Engineer: How does a binder cover exposed hydrophobic side chains while accommodating the acidic residues around them? That is the problem at this site on a carrier domain-containing protein from Myxococcota.

The target sequence is: MLPSRESPSGEQRMLDAEQLATVLEAFIRQRFRVRADDDGFTRKTNLWEEGYVDSAGVVEVLAFLEEQVGARLPDDLLFEPEFATIDGMARMSLEGT

The starting minibinder, 85 residues long, is: QRRRRRRRRRRRRRRRRRWNLYFIKILLNALADEKIDPEVLERLKKILEIMIEKIEKDEDGDPDEVEEMKKELEEILEELEKLLQ

The two are predicted to dock like this:
């Protein structure tokens, strides 16, 4: 447990990869209306190729990750094949910070 | 062991081509979306510029296919620049 003072913005300061994957999954399910019973949607699913995220959504996912980690992500991260999954996004977003 | 290196190189080339074609699809959909946020378009333009640089540095690709891809990407870039003015 990390005792910390609340910033005025209520911003989370420290995430690990599991915590980031958890909030990222929730964001994607809500934003892109992923059904609760969709057995094809996992943390290892290729979100780009399977069509869960539309054209504007790619940038929205990047912006969400940057907000969570508190830093800008390199624009070329999208071209890494592992970045297409929730687990990969979470891990690689934190490695850059 | 030269056969294994050539097969790995071909597999890598095919993956890069598939990723490039997928992102062209994203870019074309973004160009057709009249409701898209200009900040999203600006970010996609920066990503496209990186993609063009990576293709220019691609020493393993078929030169004719690389040139055709680069030309298409530069045309998309021109369209994005028009929308952002």
């Amino acid at each position: 447990m990390l005792p910390s003072r609340e910033s005025p913005s209520g911003e989370q300061r420290m995430l690990d990869a599991e915590q980031l994957a958890t909030v990222l999954e929730a964001f994607i399910r809500q934003r892109f209306r992923v059904r609760a019973d969709d057995d094809g949607f996992t943390r290892k699913t290729n979100l780009w190729e399977e069509g869960y995220v539309d054209s504007a959504g790619v940038v929205e996912v990047l912006a969400f990750l940057e907000e969570q980690v508190g830093a800008r992500l390199p624009d070329d991260l999208l071209f890494e094949p592992e970045f297409a999954t929730i687990d990969g996004m979470a891990r690689m977003s934190l490695e850059g910070t | 062991q030269r056969r294994r290196r050539r097969r790995r190189r071909r597999r890598r080339r095919r993956r890069r081509r598939r990723w490039n074609l997928y992102f062209i699809k994203i870019l074309l959909n973004a160009l057709a979306d009249e409701k898209i946020d200009p900040e999203v378009l600006e970010r996609l333009k920066k990503i496209l510029e990186i993609m063009i640089e990576k293709i220019e540095k691609d020493e393993d690709g078929d030169p004719d296919e690389v040139e055709e891809m680069k030309k298409e990407l530069e045309e998309i870039l021109e369209e994005l620049e028009k929308l952002l003015q």

Analyst: It approaches the site with its first two helices. All structures and binding effects here are computed, and none is measured. Each mutant is compared with the reference, the best design so far.

Engineer: What do Arg15→His and Lys54→His do to the binder?

Analyst: They are predicted to be neutral, so the reference stays. His15 sits against target Pro81, which arginine only grazes, and His54 keeps lysine's contact with target Phe79.

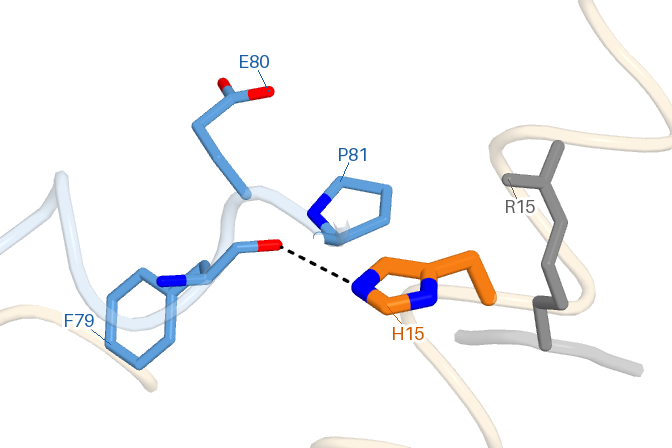
Arg15→His near target Phe79, Glu80 and Pro81, with the old side chain gray, the new one orange and target residues blue. Here and below, any dashes link polar atoms that lie close in one sampled model; the text counts only contacts that most of the models share.

Engineer: And Lys54→His with Val40→Ala?

Analyst: That pair is computed to be unfavorable, with no reliable placement on the target. Val40, in helix 2, rests on target Val59. Alanine may be too short to do so, though its effect isn't isolated.

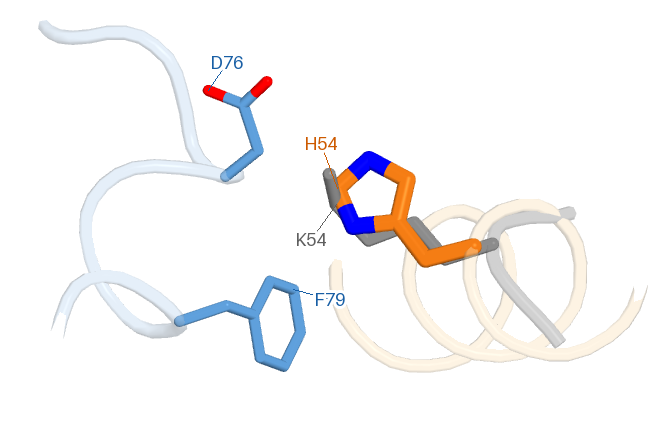
Lys54→His beside target Asp76 and Phe79.

Engineer: What about Arg18→Asp, Tyr22→Met and Ala30→Arg in helix 1?

Analyst: The prediction is deleterious, and the pose uncertain. Arg18 forms a salt bridge with target Glu49, which aspartate would plausibly repel. The other two positions only brush the target beforehand.

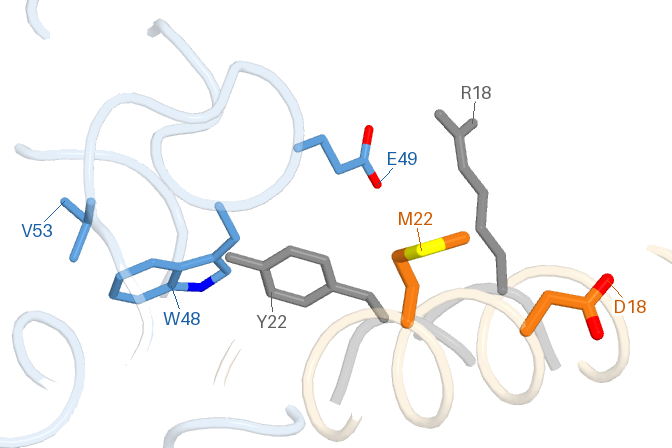
Tyr22→Met and Arg18→Asp, laid onto the reference pose, with target Trp48, Glu49 and Val53.

Engineer: Arg15→Lys alone?

Analyst: It is predicted to be neutral and isn't kept. Lysine retains the charge and meets target Pro81 more fully, without evident benefit.

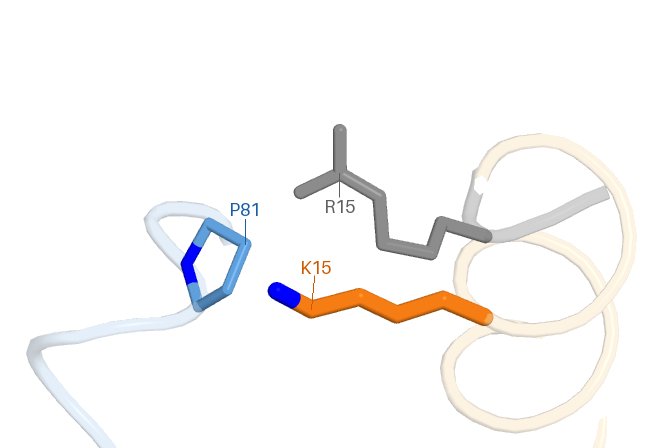
Arg15→Lys beside target Pro81.

Engineer: How do Asn29→Gln, Arg43→Glu and Leu44→Phe fare?

Analyst: They are computed to be unfavorable, leaving no dependable pose. Arg43 pairs with target Glu66 and Asp75, so reversing its charge probably hurts. Phenylalanine might also crowd target Val59, where Leu44 sits.

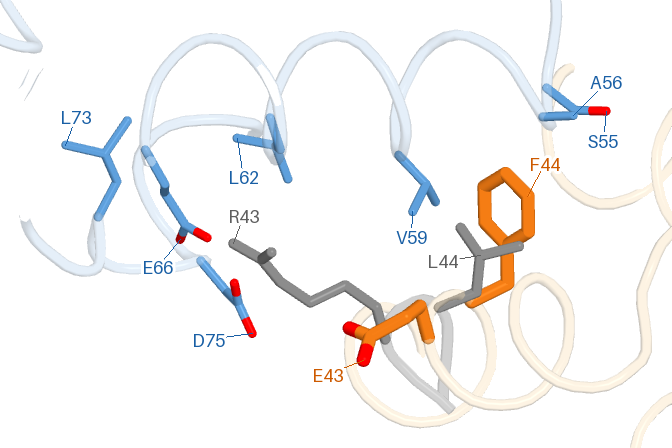
Arg43→Glu and Leu44→Phe with target Val59, Leu62, Glu66 and Asp75.

Engineer: What does Trp19→Leu do?

Analyst: It is predicted to be strongly beneficial, and this mutant becomes the reference. Tryptophan lies against target Trp48, whereas leucine meets target Phe79. Binder Ile26 also gains a backbone hydrogen bond to target Ser55, suggesting that the smaller side chain lets helix 1 settle better.

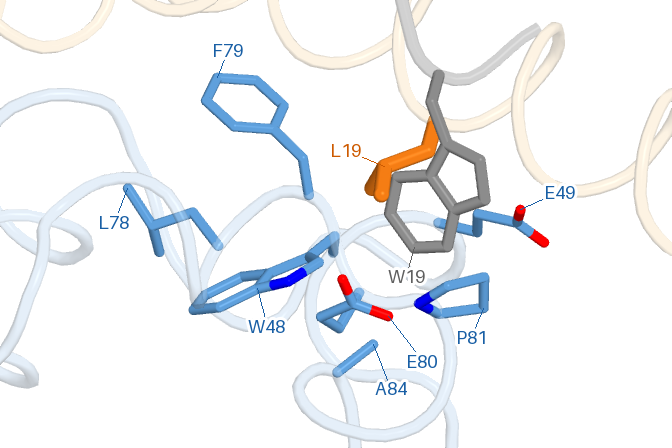
Trp19→Leu among target Trp48, Leu78 and Phe79.

Engineer: Arg17→Leu, Phe23→Lys and Ile50→Ala?

Analyst: Together they are computed to be highly unfavorable, and the binder's placement becomes unclear. Phe23 touches target Trp48, Leu78 and Phe79, where burying a charge is likely costly. Ile50 also lines the interface, while Arg17 has no stable contact.

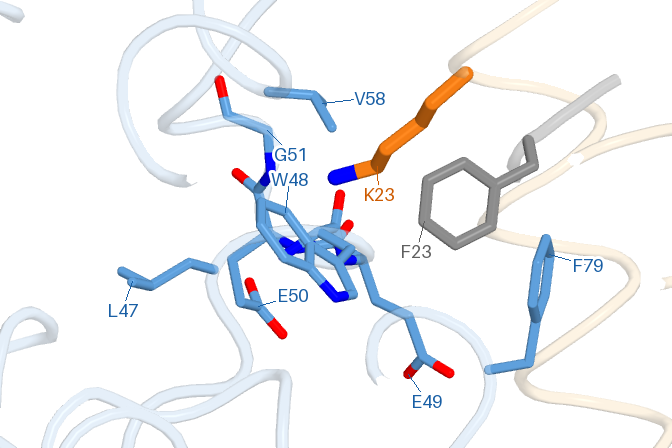
Phe23→Lys, laid onto the reference pose, with target Trp48, Val58 and Phe79.

Engineer: And Ile50→Ala by itself?

Analyst: That is predicted to be deleterious. Isoleucine covers target Asp75 and Phe79, which alanine scarcely reaches, and the hydrogen bond from binder Ile26 disappears. Bulk here seems to steady the wider interface.

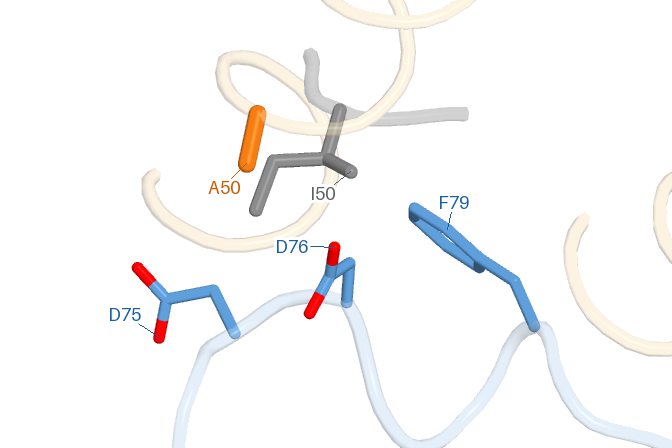
Ile50→Ala near target Asp75, Asp76 and Phe79.

Engineer: What about Leu19→Ala?

Analyst: The computed effect is unfavorable. Alanine still touches target Phe79, but binder Lys54 leaves that ring for a salt bridge with target Asp76. Since leucine beats both tryptophan and alanine, an intermediate size appears to fit best.

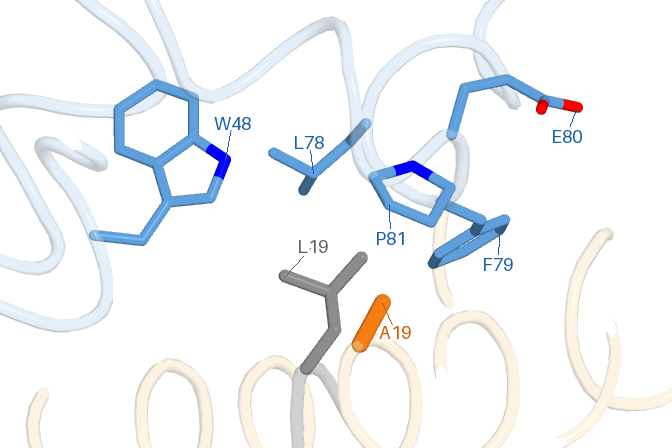
Leu19→Ala with target Trp48, Leu78 and Phe79.

Engineer: Take Arg18→Gln, Ala30→Glu and Lys46→Arg.

Analyst: They are predicted to be strongly deleterious, with no trustworthy pose. Glutamine cannot keep the salt bridge to target Glu49, and Glu30 adds negative charge near an acidic surface. Lys46 only skims target Arg72 and Asp75. Any of the mutations could contribute.

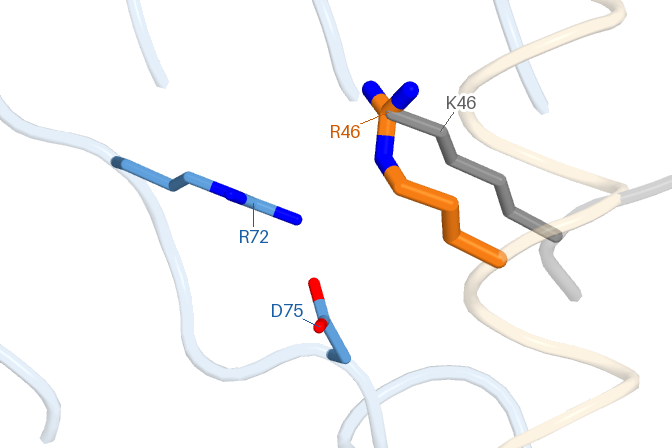
Lys46→Arg near target Arg72 and Asp75.

Engineer: Asn20→Tyr, Tyr22→Met and Ile26→Leu?

Analyst: This mutant is computed to be unfavorable. Met22 still meets target Trp48 but lacks tyrosine's hydrogen bond to the target Val53 backbone. Leu26 touches target Ser55 but loses the hydrogen bond there and the contact with target Asp54. Those losses may explain it, as position 20 remains peripheral.

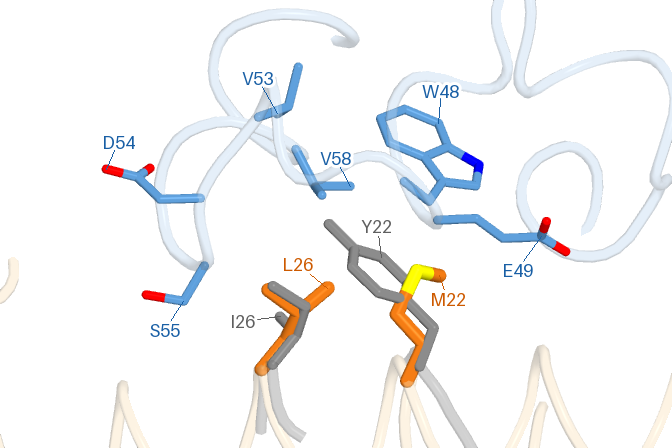
Ile26→Leu and Tyr22→Met with target Trp48, Val53, Asp54 and Ser55.

Engineer: How about Leu19→Glu with Ile50→Leu?

Analyst: The pair is predicted to be severely deleterious, and no clear pose emerges. Both original residues contact target Phe79. A carboxylate probably suits that ring poorly, though the altered branching at 50 may matter too.

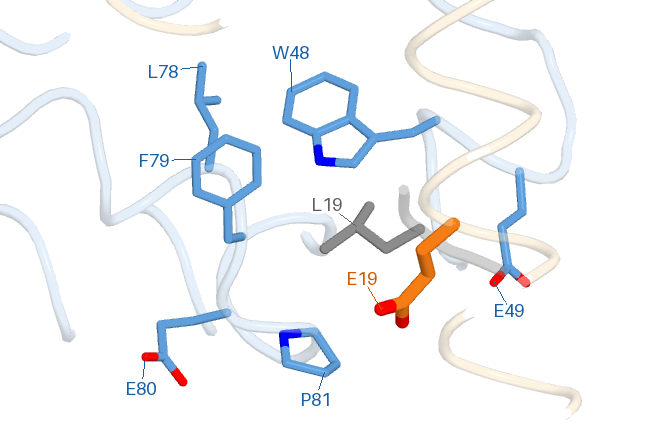
Leu19→Glu near target Trp48, Glu49 and Phe79.

Engineer: Phe23→Val?

Analyst: This single mutation is computed to be very unfavorable, leaving the placement unresolved. Valine is hydrophobic, but presumably too small to span target Trp48, Leu78 and Phe79 as the ring does.

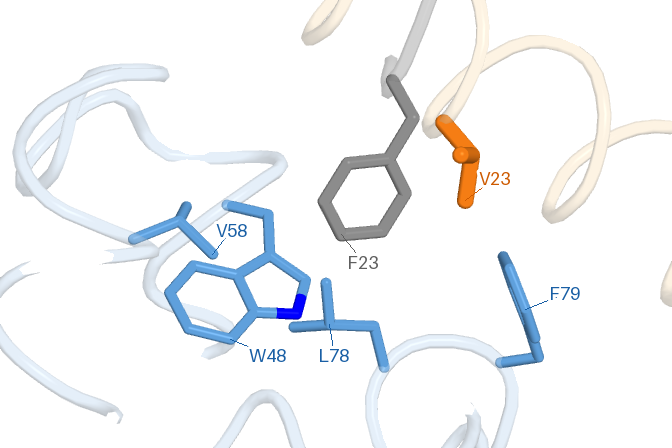
Phe23→Val among target Trp48, Val58, Leu78 and Phe79.

Engineer: What happens with Tyr22→Leu, Val40→Asn and Arg43→Glu?

Analyst: A strongly deleterious effect is predicted, without a credible pose. The mutations remove tyrosine's hydrogen-bonding hydroxyl, put a polar group where valine meets target Ala56 and Val59, and reverse the charge facing target Glu66 and Asp75. Their shares can't be separated.

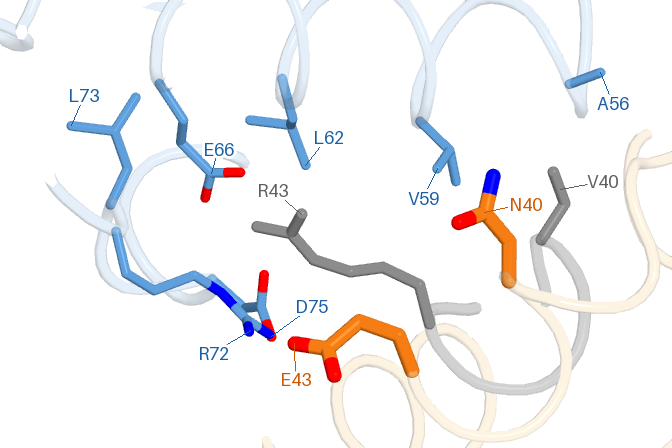
Arg43→Glu and Val40→Asn, laid onto the reference pose, with target Ala56, Val59, Glu66 and Asp75.

Engineer: Arg16→Leu with Asn20→Phe?

Analyst: They are computed to be favorable, and both enter the reference. Phe20 lies against target Phe79, which asparagine hardly reaches, while position 16 has no stable contact before or after. Aromatic packing is a plausible cause, but neither mutation is tested alone.

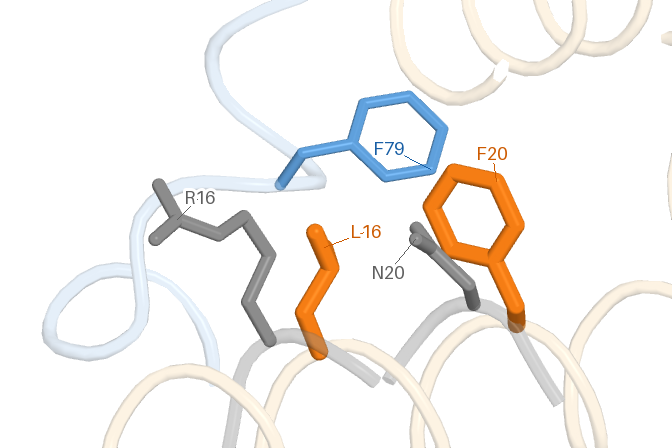
Asn20→Phe and Arg16→Leu with target Phe79.

Engineer: And Arg15→Lys with Ile26→Thr?

Analyst: That is predicted to be strongly deleterious. Threonine hydrogen-bonds to target Ser55 but gives up isoleucine's packing there and on target Asp54, and binder Phe23 loses target Leu78 and Phe79. Position 15 stays marginal. Since Arg15→Lys is neutral in the starting design, threonine is the likelier cause.

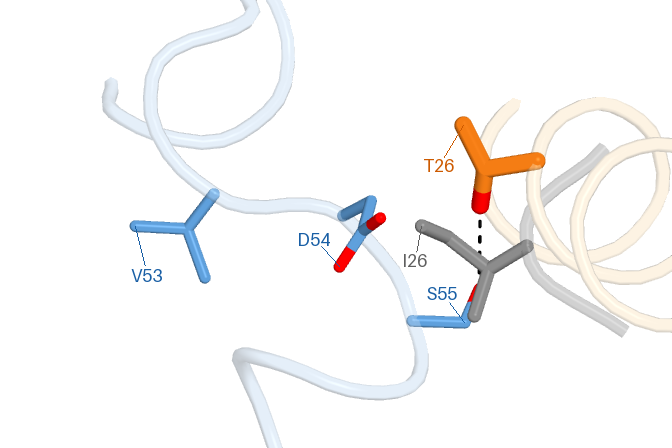
Ile26→Thr beside target Val53, Asp54 and Ser55.

Engineer: What about Arg17→Met, Leu28→Val and Asp64→Glu?

Analyst: The set is predicted to be beneficial and is carried forward. Positions 17 and 28 in helix 1 and 64 in helix 3 make no lasting target contact, before or after. Elsewhere, binder Leu16 gains target Phe79, and binder Lys54 forms a salt bridge with target Asp76. The contacts don't reveal how the mutations cause this.

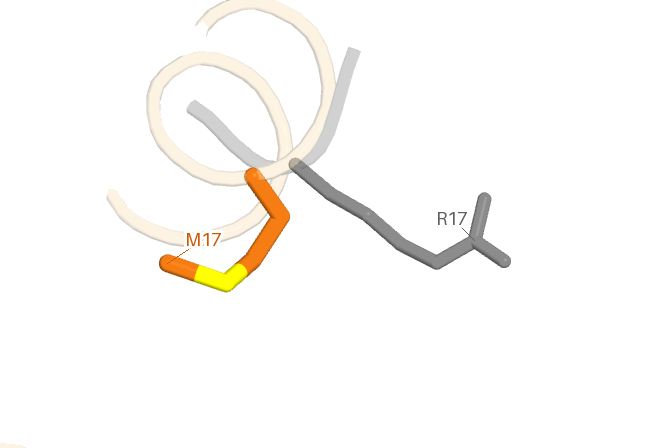
Arg17→Met, with no target residue near enough to draw.

Engineer: How do Arg15→Lys and Ile26→Thr fare in this reference?

Analyst: Again they are computed to be highly unfavorable. Neither new residue holds a contact, whereas Ile26 meets target Asp54, Ser55 and Val58. The binder shifts, separating its Arg18 from target Glu49 and its Tyr22 from target Trp48. Isoleucine appears to keep helix 1 in register.

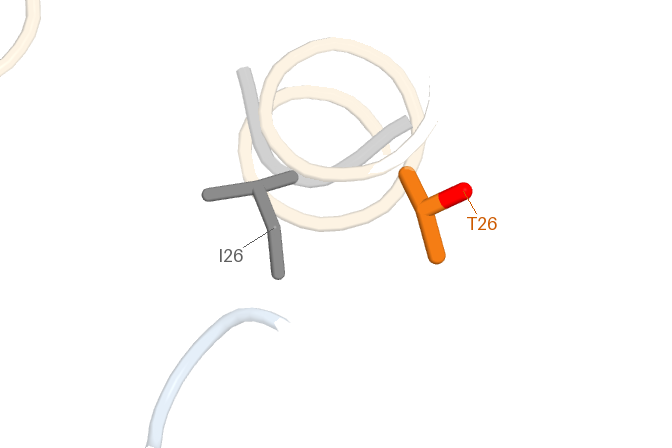
Ile26→Thr, with the old binder laid onto the new pose and no target residue near enough to draw.

Engineer: Which design is best overall?

Analyst: The one carrying Arg16→Leu, Arg17→Met, Trp19→Leu, Asn20→Phe, Leu28→Val and Asp64→Glu. It is predicted to be far better than the start, with a confidently modelled interface.

Its sequence is: QRRRRRRRRRRRRRRLMRLFLYFIKILVNALADEKIDPEVLERLKKILEIMIEKIEKDEDGDPEEVEEMKKELEEILEELEKLLQ

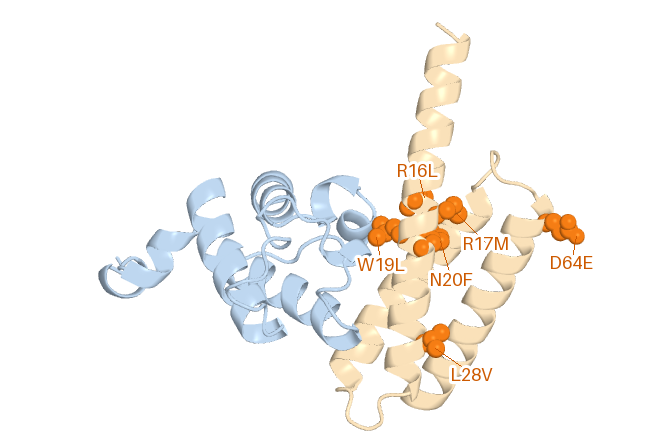
The final complex, with the target pale blue, the binder pale orange and side chains that differ from the start as orange spheres.

Engineer: So what does this target want from a binder?

Analyst: The predictions favor well-fitted hydrophobic cover around target Trp48, Leu78 and Phe79. Single mutations support a medium-sized leucine at binder position 19, a large ring at 23 and isoleucine's bulk at 50. Binder Leu16, Phe20, Ile47 and Met51 complete the cover of target Phe79, while binder Val40 and Leu44 meet target Val59.

Combined mutations suggest keeping isoleucine at 26, against target Ser55, and tyrosine at 22, bonded to the target Val53 backbone. The acidic rim is matched by positive side chains: binder Arg18 for target Glu49, binder Arg43 for target Glu66 and Asp75, and binder Lys54 for target Asp76.

The predictions disfavor tryptophan at 19 and shrinking Leu19, Phe23 or Ile50. Less directly, they argue against charges at 19 or 23, threonine at 26, and acids at 18 or 43.